Substitutions in a minibinder against Blattabacterium cuenoti acetolactate synthase

The starting design is a 63-residue minibinder that lays two helices and a C-terminal strand against acetolactate synthase from Blattabacterium cuenoti, or possibly one domain of it. All structures and binding effects here are computed, and no binder has been made or tested.

Target sequence: MKQKKFRIRVVGENDNRLLSRILIILNRKNLKILYIHGDMNIKNNLKNEHQYIIDLECFKEQLIQIKKLIEKLIGIICISYHHQPLLMKEPIKNI

Starting design: QDELEKAIEALKEVIKELQELKENDDGFEPDFLEVALETNAEVLPQIEEASQAGPSSFDIRLN

Predicted structure:
Amino acid sequence: MKQKKFRIRVVGENDNRLLSRILIILNRKNLKILYIHGDMNIKNNLKNEHQYIIDLECFKEQLIQIKKLIEKLIGIICISYHHQPLLMKEPIKNI
Amino acid sequence: QDELEKAIEALKEVIKELQELKENDDGFEPDFLEVALETNAEVLPQIEEASQAGPSSFDIRLN
């Protein structure tokens, strides 16, 4: 079994502790966090929503556990993930 | 702008809480507390830098 890279997208309500709660869950599983993008000013019907894009390196089983824990946090609207490919396209042939 | 500052203050409070837990920890969860402190200590300055450049978004590179 080999760890893979995943990207998760989390959308939540305007809660200034939401990022910290997500990080605690990730740290509890000791996952390798590669990158976090946050936007705390996603306007939706007069409300600011938060969007976090997080790149992780972990086993798929760990990702499934993380998704279940995060989606149960108060204020989470949705969470999704996809596997990030290591290669972009088929190799370019030389010669 | 104001949302990033609120998140920064929340992160500072979390770091303080983790430091207090580590100081009072009798060895039950030392690995979690150490990882959590390292992660938050790496995240906080990058969000602080982003608050100077843009009002509502940030990008953080880890490891």

The binder's strand pairs with the target strand running from Leu34 to Gly38, and binder Phe58 rests among target Leu19, Gly38, Met40 and Tyr52. The first helix lies along target Met40, Asn16 and Arg17. The second crosses a target helix, setting binder Phe32 against target Ile24, Asn27 and Arg28.

The first candidate is p.Asn63Asp, at the binder's C terminus, and predicted binding is unchanged. Asn63 only grazes target Lys32 and Ile33, whereas Asp63 touches target Leu34 and forms a backbone hydrogen bond with it. This small extension of the strand pairing brings no evident benefit, and Asn63 stays.

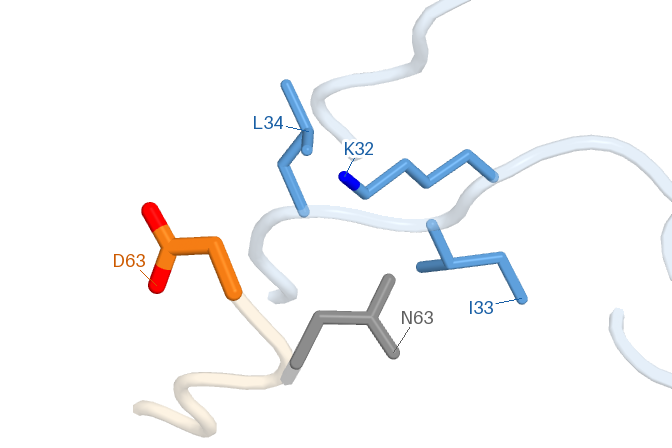
Close-up of p.Asn63Asp with the old side chain in gray, the new one in orange, and target Lys32, Ile33 and Leu34 in blue. Only one of the repeated predictions is pictured each time, with dashes for its possible hydrogen bonds; the discussion ignores those that don't recur across predictions.

The combination p.Glu17Pro + p.Glu29Ile + p.Ser56Tyr + p.Asn63Val ranks worse and is dropped. Binder Glu17, in the first helix, and Glu29, in the following loop, lose their salt bridges to target Arg17 and Arg28, and their replacements make no lasting contact. Tyr56 keeps the contacts of serine, and Val63 remains peripheral. The lost charge pairs and a proline within a helix are plausible costs, but their effects cannot be separated.

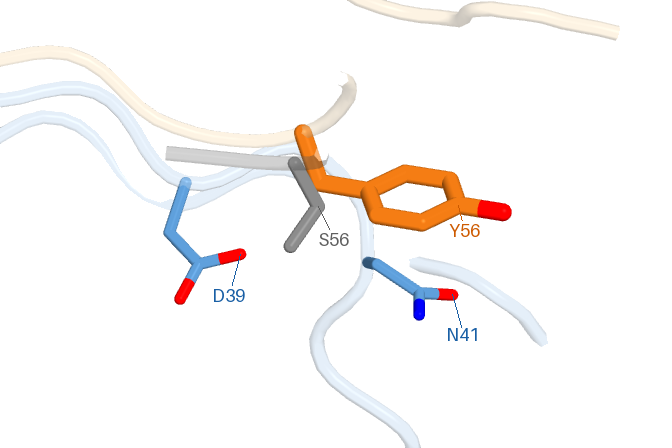
The p.Ser56Tyr substitution beside target Asp39 and Asn41.

On its own, p.Ser56Ile, in the loop before the binder's strand, is predicted to diminish binding and is not kept. Like serine, isoleucine touches target Asn41 and hydrogen-bonds through its backbone to target Met40, so the local contacts do not explain the result. Elsewhere, binder Arg61 comes near the like-charged target Lys89, with uncertain effect.

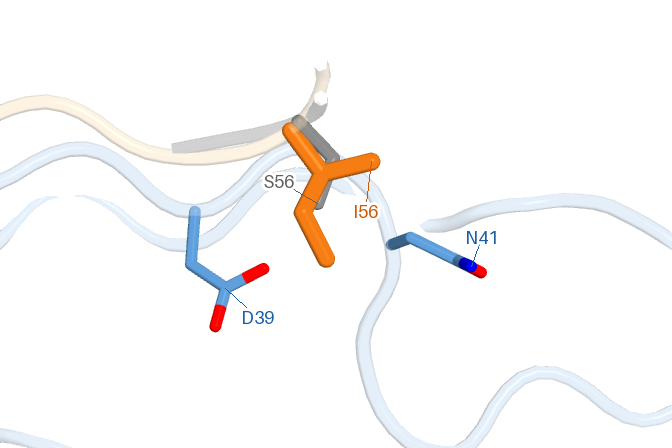
The p.Ser56Ile substitution beside target Asp39 and Asn41.

In the binder's strand, p.Phe58Gln ranks far worse and is discarded. Phe58 contacts target Leu19, Gly38, Met40 and Tyr52, with hydrogen bonds involving the backbone at target His37 and Gly38. The glutamine variant cannot be placed reliably on the target. A flexible polar side chain is probably a poor substitute for an aromatic ring on this largely nonpolar patch.

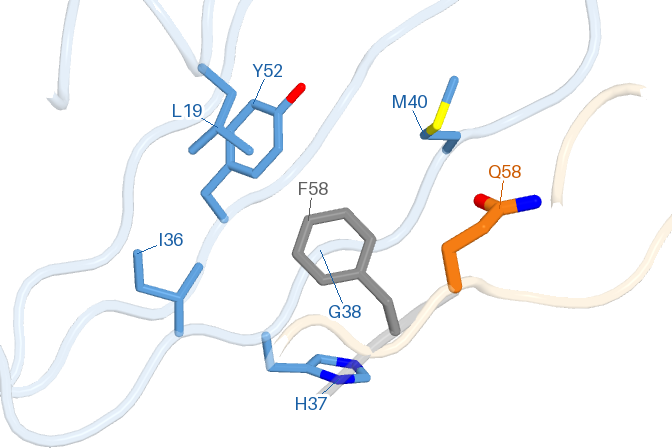
The p.Phe58Gln substitution among target Leu19, Ile36, His37, Gly38, Met40 and Tyr52.

The next candidate, p.Ala7Ile in the first helix, is predicted to stabilize the complex greatly and becomes the best design so far. Alanine reaches only target Met40, while isoleucine also reaches target Asn16, suggesting that the larger hydrophobic side chain fills space left empty before. Binder Val14 and Thr39 gain contacts with target Ser20 and Leu23, although binder Phe58 and Arg61 lose theirs with target Leu19 and Tyr35.

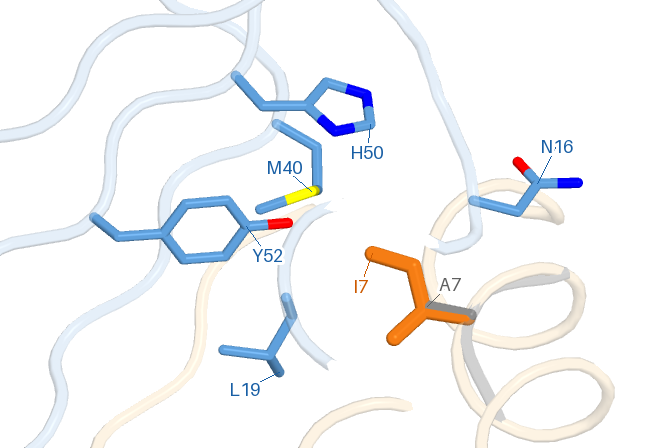
The p.Ala7Ile substitution with target Asn16, Leu19, Met40, His50 and Tyr52.

One helical turn further on, p.Ala10Asp is expected to enhance affinity and is carried forward with Ile7. Ala10 touches target Asn16; aspartate instead lies against target Arg17 and hydrogen-bonds to target Ser20, polar neighbors that may suit a carboxylate. Binder Lys6 gains a backbone hydrogen bond with target Asn16, and binder Leu11 meets target Ser20, while the salt bridge from binder Glu17 to target Arg17 is lost.

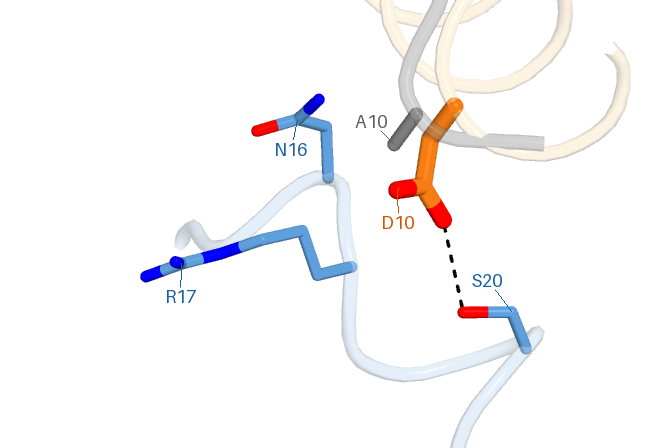
The p.Ala10Asp substitution with target Asn16, Arg17 and Ser20.

With p.Ser56Asp, predicted binding is unchanged, so the best design so far stands. The loop's backbone hydrogen bond to target Met40 persists, as it can with many side chains. Binder Arg61 no longer sits near target Lys89, yet separating these like charges yields no clear gain.

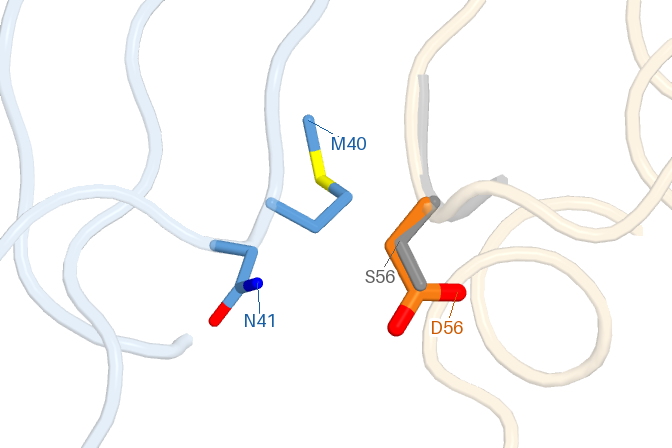
The p.Ser56Asp substitution beside target Met40 and Asn41.

The set p.Leu18Phe + p.Ser56Asp + p.Ile60Val + p.Arg61Tyr ranks better, and all four substitutions join the best design so far. In the first helix, Phe18 reaches target Ile24, where leucine had no lasting contact. In the strand, Val60 keeps its backbone hydrogen bond to target Ile36 but gives up the packing against it, and binder Phe58 now touches that residue. Tyr61 lies against target Tyr35 as arginine did, without bringing a positive charge near target Lys89. Asp56 keeps its bond to target Met40 and was neutral alone. The added aromatic packing may be responsible, but no single substitution can be credited.

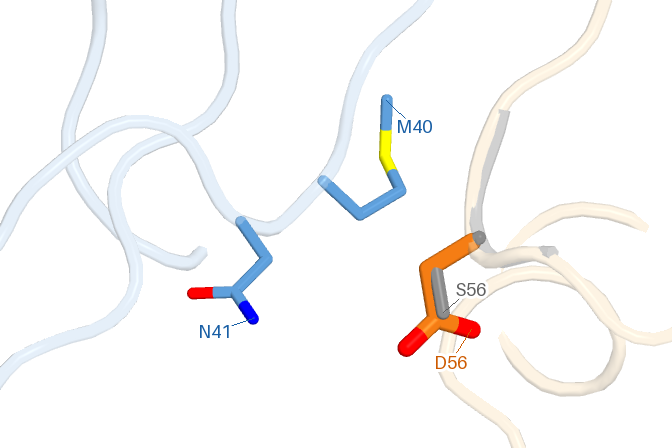
The p.Ser56Asp substitution with target Met40 and Asn41.

For p.Ile7Leu + p.Asp59Glu + p.Leu62Lys + p.Asn63His, predicted binding is sharply reduced, and none is retained. Leu7 still meets target Met40 but exchanges target Asn16 for Leu19. In the strand, Glu59 keeps the hydrogen bond to target Tyr35 and loses the one to His37. Lys62 preserves the backbone pairing but no longer packs against target Leu34 and Ile36, and His63 makes no stable contact. A charge in place of leucine beside these hydrophobic residues is one possible cause among several.

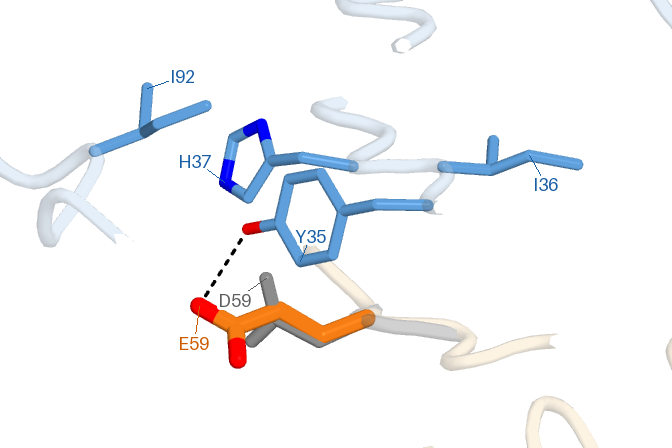
The p.Asp59Glu substitution with target Tyr35, Ile36, His37 and Ile92.

In the second helix, p.Phe32Gln is predicted to destabilize the complex severely and is set aside. The phenyl ring spans target Ile24, Asn27 and Arg28, whereas glutamine merely brushes Arg28. The salt bridge from binder Glu29 to target Arg28 also disappears, as does the contact of binder Val35 with target Asn27. The ring therefore seems to hold its neighbors against the target helix.

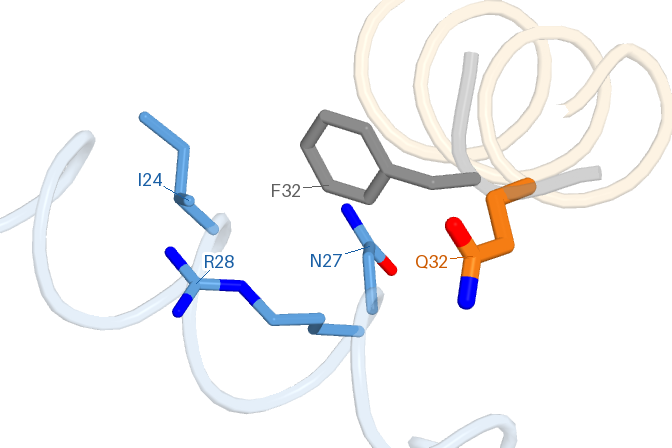
The p.Phe32Gln substitution facing target Ile24, Asn27 and Arg28.

The reversion p.Asp10Ala leaves predicted binding about the same, and Asp10 stays. Alanine returns to target Asn16, giving up the contact with target Arg17 and the hydrogen bond to Ser20. The contacts that binder Lys6 and Leu11 had gained are lost, but binder Glu13 forms a salt bridge with target Arg17, which may compensate. The earlier advantage of aspartate thus appears to depend on the surrounding sequence.

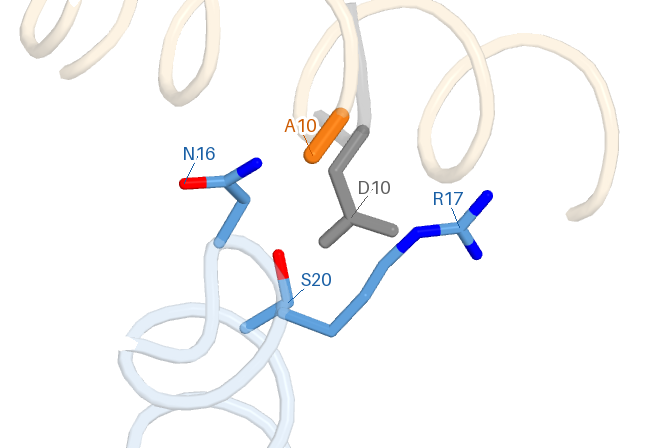
The p.Asp10Ala substitution with target Asn16, Arg17 and Ser20.

Predicted binding is also unchanged by p.Asp59Ser, in the strand, which is not adopted. Serine reproduces the hydrogen bonds of aspartate to target Tyr35 and His37 and still lies against Tyr35. A small hydrogen-bonding side chain apparently suffices here, without a negative charge.

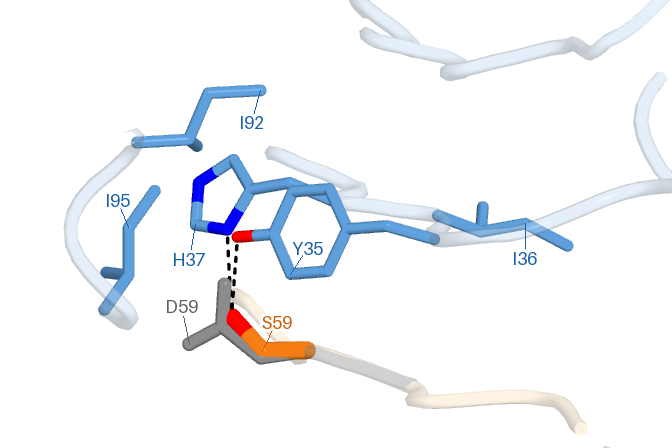
The p.Asp59Ser substitution with target Tyr35, Ile36, His37, Ile92 and Ile95.

The substitution p.Phe32Ser is expected to reduce affinity substantially, so Phe32 remains. Of the patch formed by target Ile24, Asn27 and Arg28, serine only skims Asn27. Binder Glu29 and Val35 again lose their partners, and binder Leu62 parts from target Ile36. With polar replacements of two different lengths behaving alike, the ring's broad nonpolar surface is probably what matters.

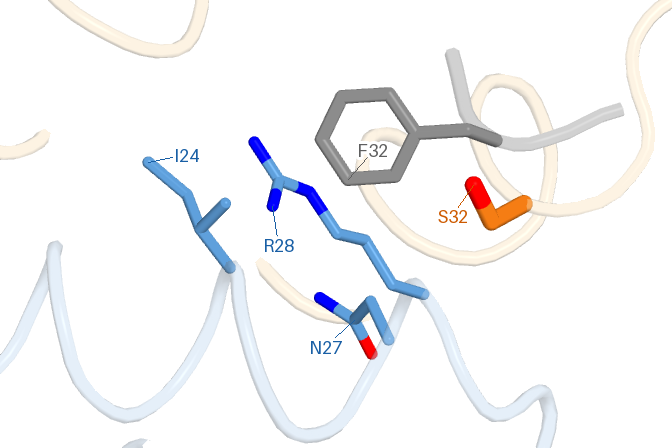
The p.Phe32Ser substitution facing target Ile24, Asn27 and Arg28.

The candidate p.Glu3Asp + p.Phe18Leu + p.Ile47Arg + p.Val60Ile ranks far worse and is not carried forward. Its position on the target is too uncertain for new contacts to be described. Beforehand, binder Glu3 touches target Met40, Phe18 touches target Ile24, and Val60 pairs with target Ile36. Leu18 and Ile60 both occur in earlier designs that dock, which casts suspicion on the other two substitutions. Binder Ile47, in the second helix, has little contact with the target beyond grazing Leu19, so arginine there might disturb the binder's own fold.

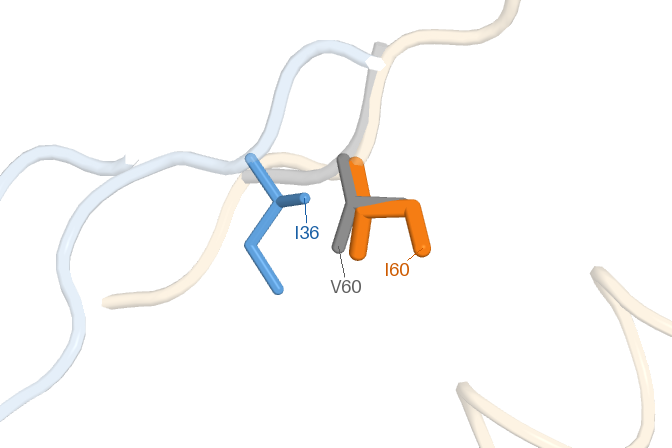
The p.Val60Ile substitution beside target Ile36.

The combination p.Asp10Ser + p.Glu29Tyr + p.Val43Asp + p.Asp59Ala is predicted to diminish binding greatly and is also dropped. No dependable binding arrangement emerges. The original side chains supply hydrogen bonds to target Ser20 (from Asp10) and to target Tyr35 and His37 (from Asp59), along with the salt bridge to target Arg28 (from Glu29). Binder Val43, in the second helix, lightly touches target Ile36, so aspartate may put a charge in nonpolar surroundings. The individual contributions are unresolved.

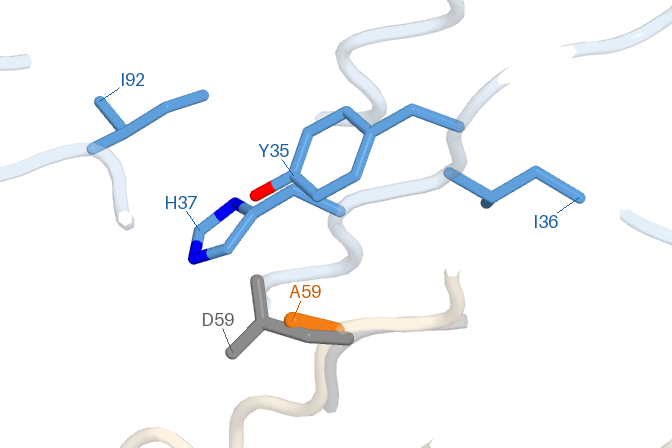
The p.Asp59Ala substitution with target Tyr35, Ile36, His37 and Ile92.

With p.Asp56Glu, the design ranks about the same, and Asp56 is kept. The longer acidic side chain leaves the loop's backbone hydrogen bond to target Met40 in place and adds no contact.

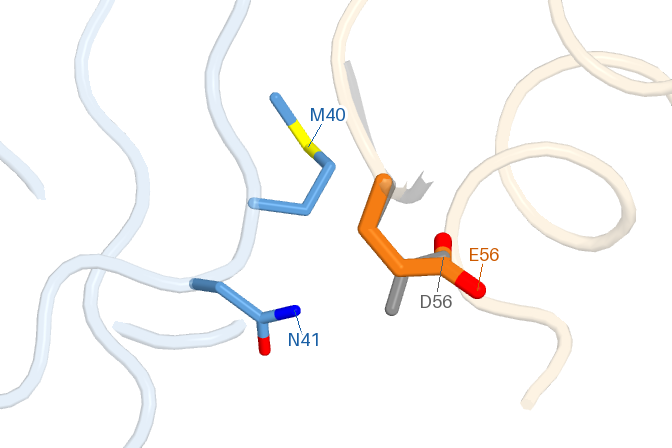
The p.Asp56Glu substitution beside target Met40 and Asn41.

The best design overall carries p.Ala7Ile + p.Ala10Asp + p.Leu18Phe + p.Ser56Asp + p.Ile60Val + p.Arg61Tyr. It ranks far better than the starting design, and its interface is predicted with confidence.

Final design: QDELEKIIEDLKEVIKEFQELKENDDGFEPDFLEVALETNAEVLPQIEEASQAGPDSFDVYLN

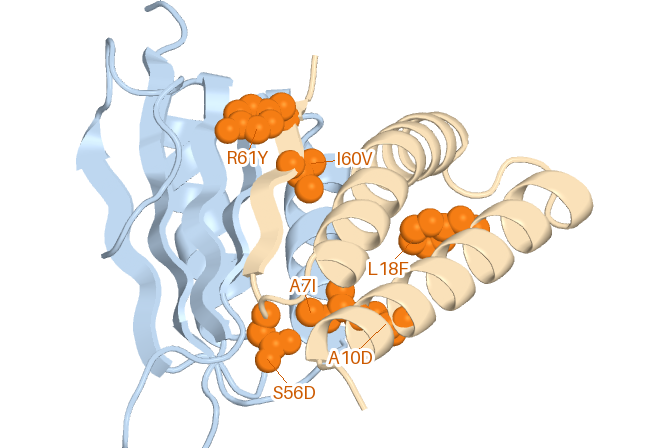
The final complex, with the target in pale blue, the binder in pale orange, and side chains that differ from the start as orange spheres.

For this target, the predictions favor a binder strand paired with target Leu34, Ile36 and Gly38, supported by hydrophobic side chains at three positions. These are binder Phe58 beside target Ile36 and Tyr52, Phe32 across target Ile24, Asn27 and Arg28, and Ile7 against target Asn16 and Met40. Phe18, Val60 and Tyr61 are favored as a group, while the case for keeping Leu62 and the Glu29 salt bridge rests on combined substitutions. Binder position 59 accepts a small hydrogen-bonding residue, position 10 accepts aspartate or alanine in the final context, and position 56 tolerates serine or an acidic residue.

The predictions argue against polar replacements for Phe32 or Phe58 and against isoleucine at position 56. Less certainly, they discourage proline in the first helix and charged residues at binder positions 43, 47 and 62.